Editing a nanobody against a Nakamurella glutaredoxin family protein

The target was a glutaredoxin family protein from Nakamurella: MTLFTRTGCHLCEDARRVVAQVSADCGEMWREVDVDDDPEDRAEYGDLVPVVLVDDVVHGYHTVEAAALRAALGY

The starting nanobody, numbered sequentially along its chain, was: QVQLQESGGGLVQAGGSLRLSCAASGSGLNIELMGWYRQAPGKQRELVAHSFIDGTTYYADSVKGRFTISRDNAKNTVYLQMNSLKPEDTAVYYCNALVPGRGGEYQVYWGQGTQVTVSS

Computed backbone of the complex, before any changes:
């Protein structure tokens, strides 16, 4: 899983907790990426953060639900 | 490398209490999330409680009001205070830890588990 975030993003804190919980529950690795570290990420995702990718495909943005994310990972 | 060691399991009568401990060992630990899970024979492993490094906690509905998670960041240790224990709480209890690595990657480490048995 990949979670795109930005400094000062309130929704990103909630999304991080959901992703962290699902990662801990299922044993799935994840990576957090600050969109401001790359101009292309900023252009693509900056207004959509938080963005969750599963297998490099956008699963969701702004909000994420643990049950839906777990299902997308095959759990 | 992070190693987790659970302790405090055992046999207790219904209505009793136990306190579980899970100590994480390793250099330079910045543990984002520590949690407790349990697995009864013939059942799926279930989440009991999580404690985030910022103090945010989560409890499964089946243990709310009876169990309390706490952590000591200085000792890299998480605790589970289990009160008003029921036979349904009988399980192997596992600790895990979510640890950030290089490049923003997060890894999950598991302990080996400790048996909790609640007799009627």
């Amino acid at each position: 899983m990949t979670l795109f975030t930005r400094t000062g993003c309130h929704l990103c804190e909630d999304a991080r907790r959901v992703v962290a919980q699902v990662s801990a529950d299922c044993g799935e690795m994840w990576r957090e990426v600050d969109v401001d570290d790359d101009p292309e990420d900023r252009a693509e995702y900056g207004d959509l953060v938080p963005v969750v990718l599963v297998d490099d495909v956008v699963h969701g943005y702004h909000t994420v639900e643990a049950a839906a994310l777990r299902a997308a990972l095959g759990y | 490398q992070v190693q987790l060691q659970e302790s405090g399991g055992g046999l207790v009568q219904a209505g009793g209490s136990l306190r579980l401990s899970c100590a994480a060992s390793g250099s330079g630990l910045n543990i984002e999330l520590m949690g407790w899970y349990r697995q009864a024979p013939g059942k799926q492993r279930e989440l009991v409680a999580h404690s985030f490094i910022d103090g945010t906690t989560y409890y499964a509905d089946s243990v709310k009001g009876r169990f309390t998670i706490s952590r000591d960041n200085a000792k890299n240790t998480v605790y589970l205070q289990m009160n008003s224990l029921k036979p349904e709480d009988t399980a192997v209890y596992y600790c895990n830890a979510l640890v950030p690595g290089r490049g923003g990657e997060y890894q999950v480490y598991w302990g080996q588990g400790t048996q909790v048995t609640v007799s009627s």

All structures and outcomes here were computed, and none was tested experimentally.

In the first step, p.Asn96Ser and p.Gly104Ala, engineered together into the binder's CDR3, were predicted to loosen binding greatly. Asn96 had hydrogen-bonded to the backbone of target Ala24, and Gly104 had paired backbones with target Glu32. The variant could not be placed reliably. Serine may be too short to reach Ala24, but neither edit was isolated.

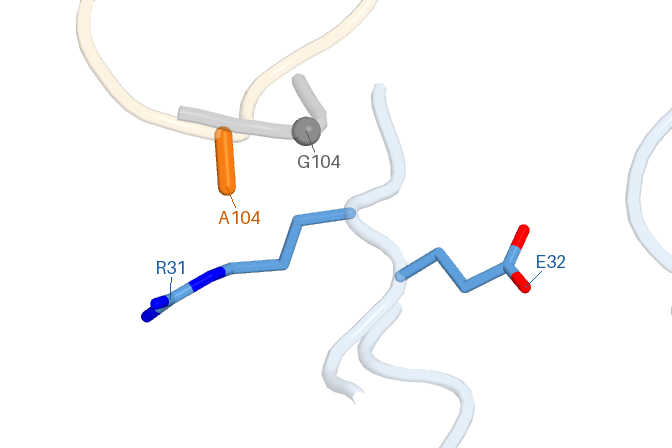
The p.Gly104Ala site by target Arg31 and Glu32, with the old side chain gray, the new one orange and target residues blue. Here and below, any dashes link polar atoms that lie close in one sampled model; only those that persist from model to model count as bonds in the text.

Predicted affinity following p.Phe52Tyr, in CDR2, fell sharply from that of the running best, still the starting design. Phe52 had rested against Arg17 on the target's helix. Tyrosine adds only a hydroxyl, yet no dependable complex emerged, and the contacts did not explain why.

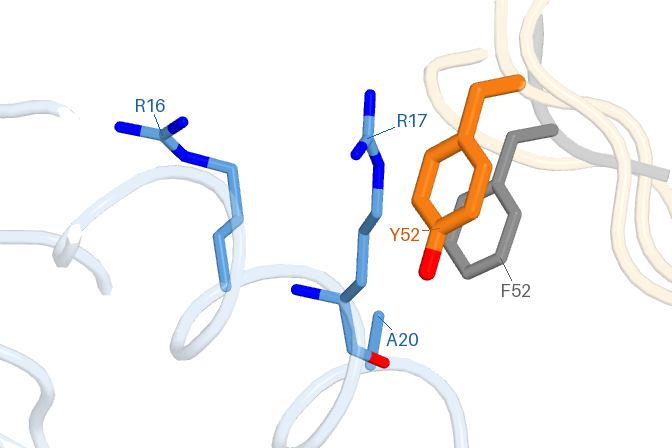
The p.Phe52Tyr edit with target Arg16, Arg17 and Ala20.

Combining p.Phe52Tyr with p.Thr56Trp was roughly neutral for predicted binding. Tyr52 lay against target Arg17 and hydrogen-bonded to its backbone, Trp56 took over threonine's contact with that arginine, and binder Leu33 reached target Ala24. Tryptophan apparently offset the tyrosine's cost, perhaps by giving the arginine a broad aromatic face. The pair was not kept.

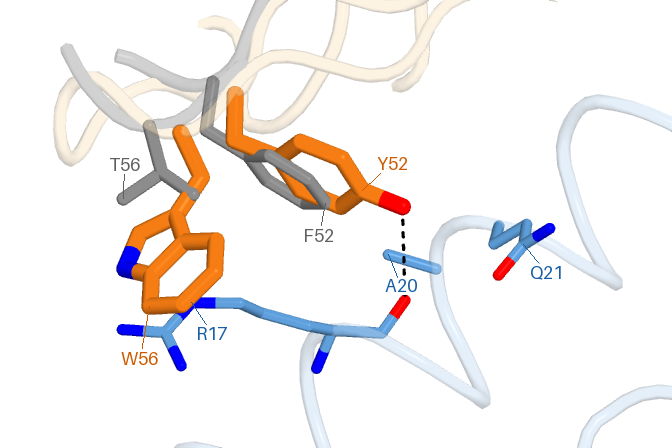
The p.Phe52Tyr and p.Thr56Trp edits with target Arg17, Ala20 and Gln21.

Modelling p.Phe52Leu suggested much poorer binding. The phenyl ring against target Arg17 was gone, and the binder's position became uncertain. Leucine is hydrophobic, but probably a poor substitute for a flat ring beside an arginine.

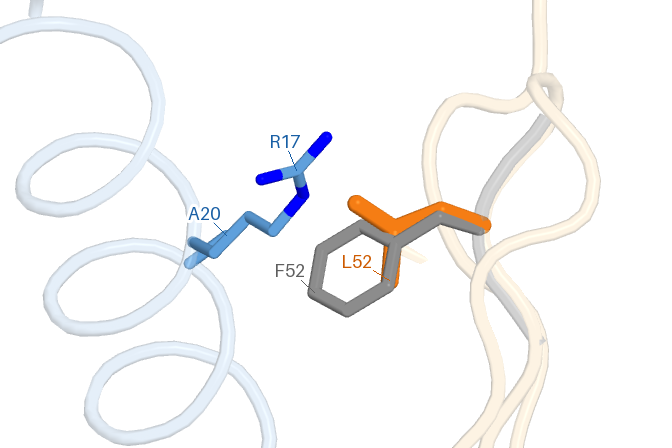
The p.Phe52Leu variant laid onto the earlier pose, with target Arg17 and Ala20.

The variant with p.Phe52Asp and p.Asp54Gln was expected to bind far less avidly than the running best. It removed both the ring and Asp54's salt bridge to target Arg17, and found no convincing fit. Moving the negative charge to position 52 apparently could not replace that arrangement.

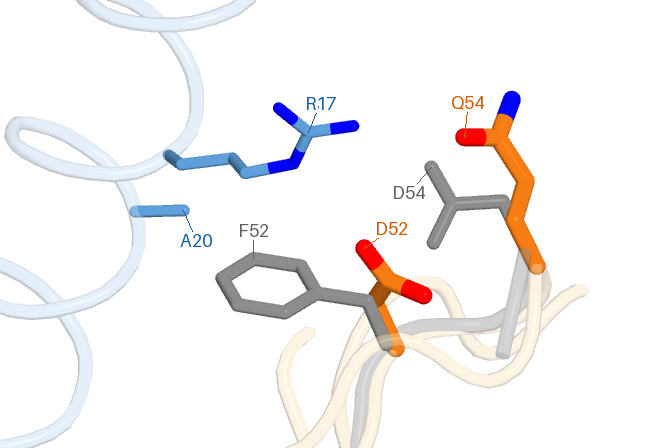
The p.Phe52Asp and p.Asp54Gln variant laid onto the earlier pose, with target Arg17 and Ala20.

Engineered into the running best, p.His50Lys and p.Tyr106Arg were predicted to weaken binding severely. His50, in CDR2, had touched target Gln21, while Tyr106, in CDR3, had lain against target Trp30 and paired with its backbone. No trustworthy complex resulted, and either swap of a ring for a flexible cation could have been responsible.

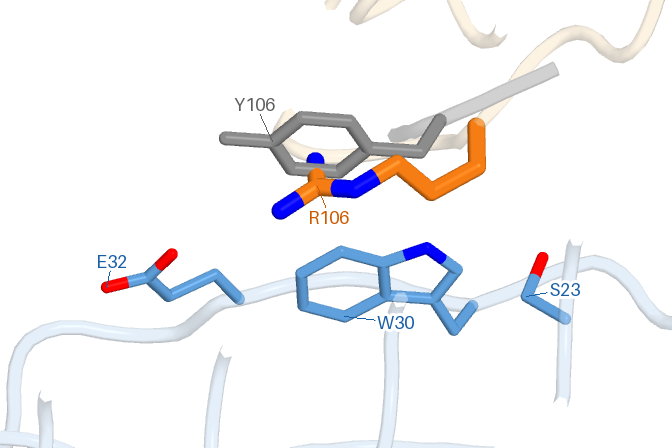
The p.Tyr106Arg side chain laid onto the earlier pose, with target Ser23, Trp30 and Glu32.

Computed affinity after p.Asp54Gly dropped steeply, with the running best as reference. Glycine cannot form the salt bridge to target Arg17, and the binder no longer settled into a clear position. This single edit suggested that the charge pair mattered, although added CDR2 flexibility may have contributed.

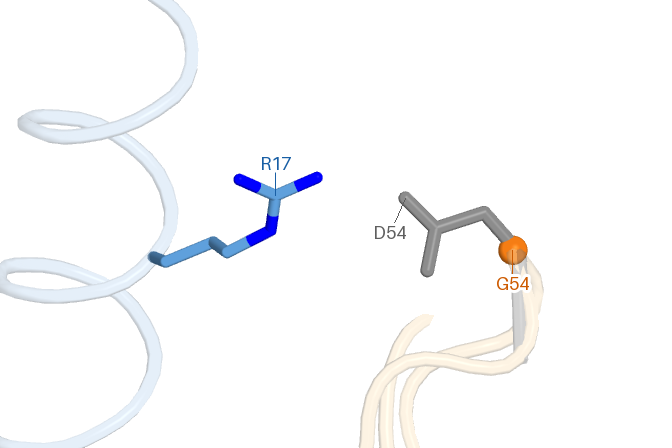
The p.Asp54Gly variant laid onto the earlier pose, with target Arg17.

The edit p.Phe52Ile was strongly unfavorable for predicted binding. As with leucine, an aliphatic group replaced the ring on target Arg17 and left the complex ill defined, again suggesting that hydrophobicity alone was not enough.

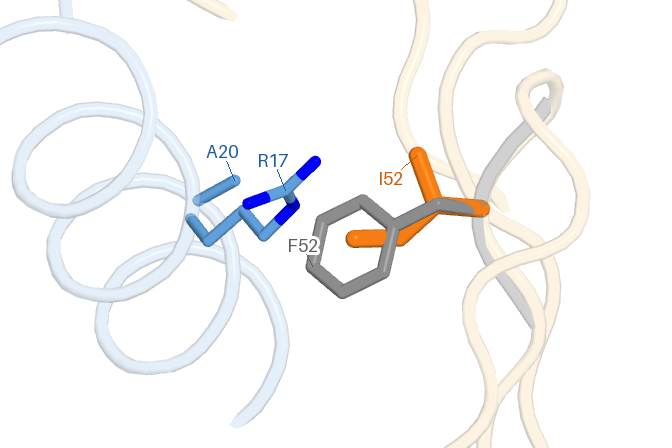
The p.Phe52Ile variant laid onto the earlier pose, with target Arg17 and Ala20.

Modelling p.Tyr106Phe pointed to poorer binding. Phenylalanine retains the ring and backbone that tyrosine had presented to target Trp30, yet its placement was unreliable. The hydroxyl seemed to matter, though the starting contacts did not show how.

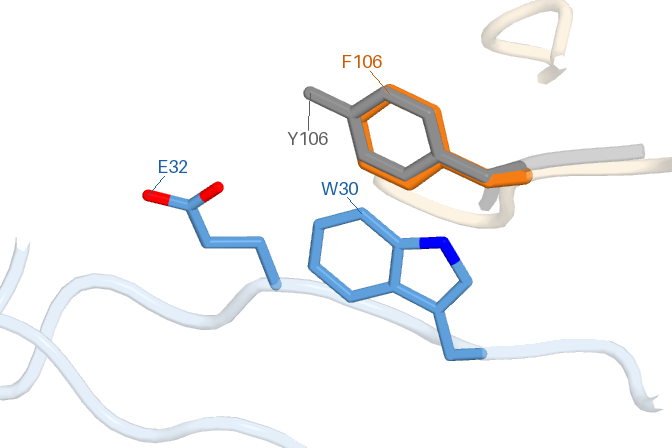
The p.Tyr106Phe edit with target Trp30 and Glu32.

The variant carrying p.Phe52Glu and p.Tyr106Trp was predicted to bind much less avidly than the running best. It altered the aromatic contacts with target Arg17 and Trp30 at once, and no credible pose was found. Losing the ring at 52 might have been enough, so Trp106 could not be judged separately.

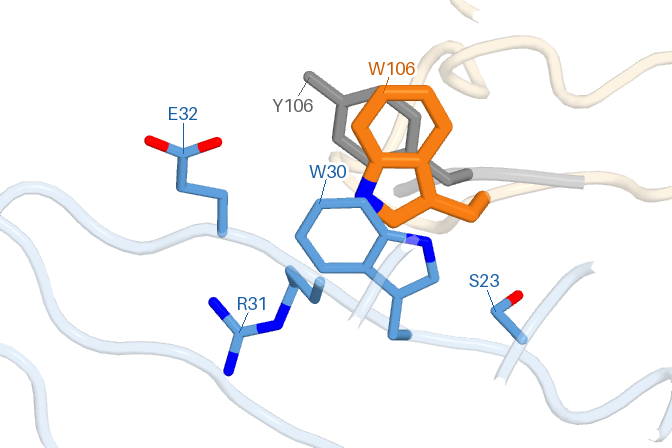
The p.Tyr106Trp side chain laid onto the earlier pose, with target Ser23, Trp30, Arg31 and Glu32.

Introduced into CDR3, p.Pro100Leu and p.Glu105Ile were predicted to tighten binding greatly. Glu105 had lain against target Arg31, whereas Ile105 touched both Arg31 and Met29. Binder Tyr106 gained a hydrogen bond to target Glu32, and Thr56 left target Arg17. Neither proline nor leucine at 100 made lasting contact. Isoleucine may suit the nonpolar parts of these strand side chains, but removing proline could also have reshaped the loop. Both edits were carried into the running best.

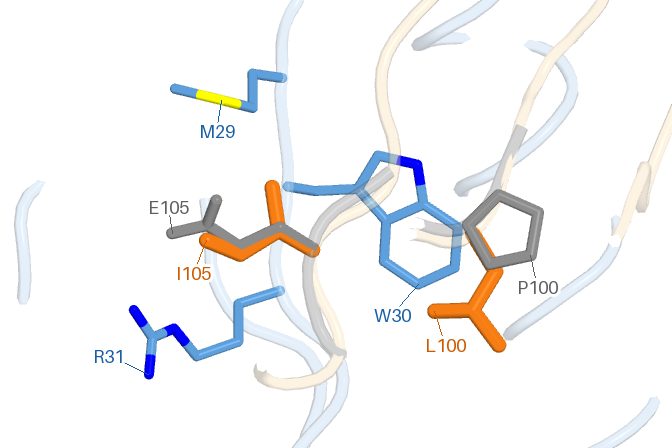
The p.Glu105Ile and p.Pro100Leu edits with target Met29, Trp30 and Arg31.

Predicted affinity following p.His50Phe fell far below that of the new running best. Phenylalanine kept the contact with target Gln21 and added Ala24, but binder Tyr106 lost its hydrogen bond to target Glu32. A larger, nonpolar ring may have sat poorly near target Gln21 and Asp25, shifting the binder.

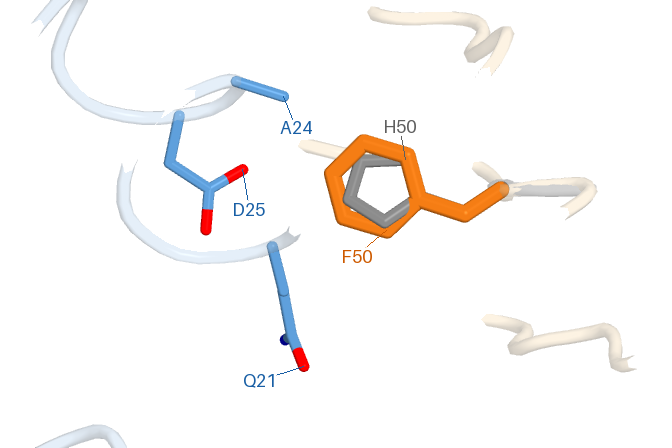
The p.His50Phe edit with target Gln21, Ala24 and Asp25.

Together, p.Leu33Tyr and p.Asn96Asp were highly unfavorable for computed binding. Leu33, in CDR1, had covered target Ala20, and Asn96 had bonded to the backbone of target Ala24. The variant's position was unresolved. Tyrosine may have crowded the helix, or aspartate, unable to donate a hydrogen bond, may have lost the backbone contact.

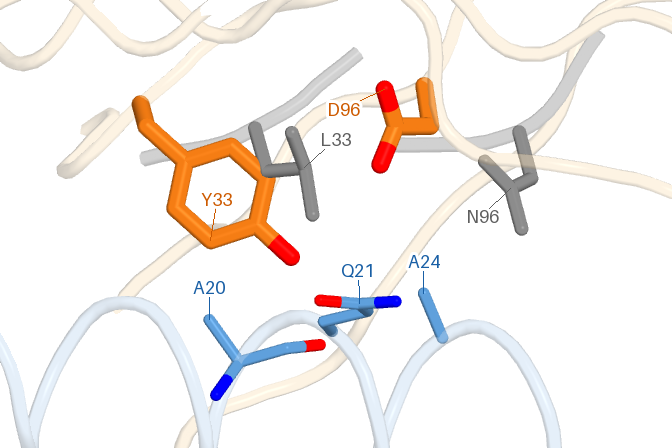
The p.Leu33Tyr and p.Asn96Asp edits with target Ala20, Gln21 and Ala24.

Modelling p.Glu32Lys with p.Ile105Glu suggested much weaker binding. The binder's own Glu32, in CDR1, had only grazed target Arg16 and Ala20, while Ile105 had met target Met29 and Arg31. No reliable complex formed. Lysine might have been repelled by Arg16, and the isoleucine contacts were forfeited, but glutamate at 105 had been compatible with the starting pose, so the cause stayed open.

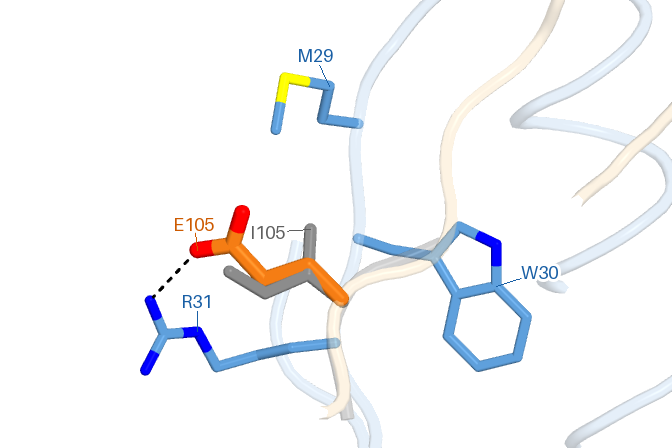
The p.Ile105Glu edit with target Met29, Trp30 and Arg31.

The p.Leu98Val variant was expected to bind far more avidly than the running best. This CDR3 side chain stayed on target Trp30 but traded Ala20 for Ala24. Binder Glu32 now lay against target Arg16, His50 hydrogen-bonded to target Asp25, and Thr56 returned to target Arg17, while Ile105 and Gln107 left target Met29. The shorter side chain probably let the helix seat more snugly. The edit joined the running best.

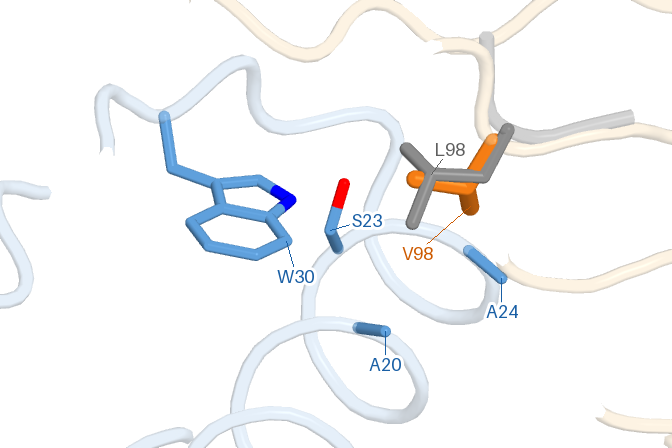
The p.Leu98Val edit with target Ala20, Ser23, Ala24 and Trp30.

Engineered into that design's CDR3, p.Gly103Trp and p.Gly104Trp were predicted to loosen binding. Gly103's backbone had hydrogen-bonded to target Arg31, which Trp103 merely brushed, whereas Trp104 preserved the backbone pairing with target Glu32. The bulk may have disturbed the turn, though the edits were not separated and neither was kept.

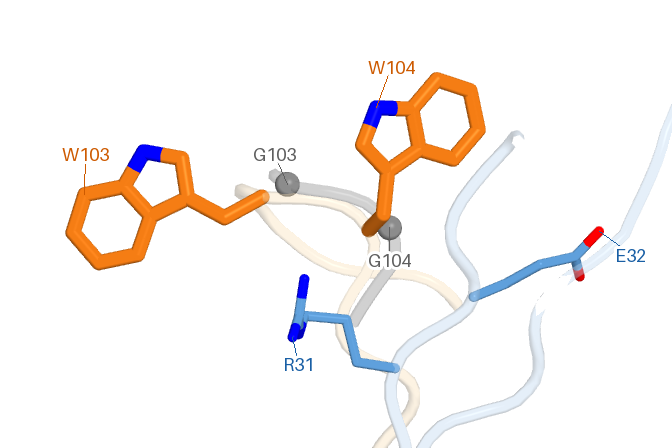
The p.Gly103Trp and p.Gly104Trp edits with target Arg31 and Glu32.

The best design overall carried p.Leu98Val, p.Pro100Leu and p.Glu105Ile. It had a confidently modelled interface and far better predicted binding than the start.

Its sequence was: QVQLQESGGGLVQAGGSLRLSCAASGSGLNIELMGWYRQAPGKQRELVAHSFIDGTTYYADSVKGRFTISRDNAKNTVYLQMNSLKPEDTAVYYCNAVVLGRGGIYQVYWGQGTQVTVSS

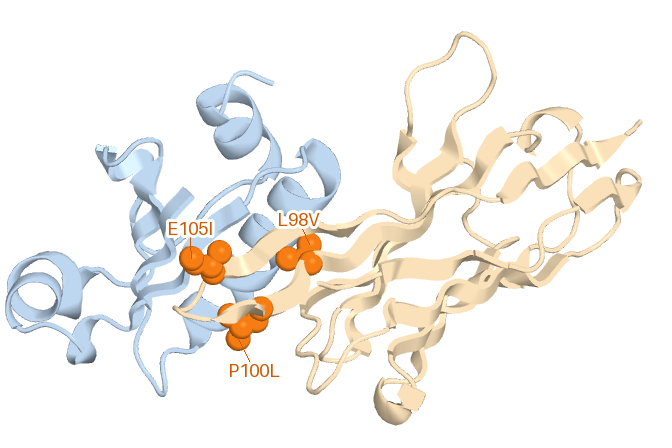
The whole final complex, target pale blue and binder pale orange, with side chains that differ from the start as orange spheres.

The predictions favored a binder gripping both the target's helix and its strand. On the helix, target Arg17 called for an aromatic ring at binder position 52, with phenylalanine the safest, and aspartate at 54. Leu33 covered target Ala20, while polar groups on His50, Asn96 and framework Tyr37 hydrogen-bonded around target Ala24 and Asp25. Compact valine was preferred to leucine at 98, between target Ala24 and Trp30, and binder Val108 also touched the end of the helix.

Along the strand, the predictions favored backbone hydrogen bonds from binder Gly103, Gly104 and Tyr106, with that tyrosine against target Trp30 and bonded to target Glu32. Isoleucine at 105 and leucine at 100 were supported only as a pair. The changes to avoid, by these predictions, were aliphatic residues at 52, tyrosine there without Trp56, loss of the acid at 54, phenylalanine at 50 or 106, and tryptophan at both 103 and 104.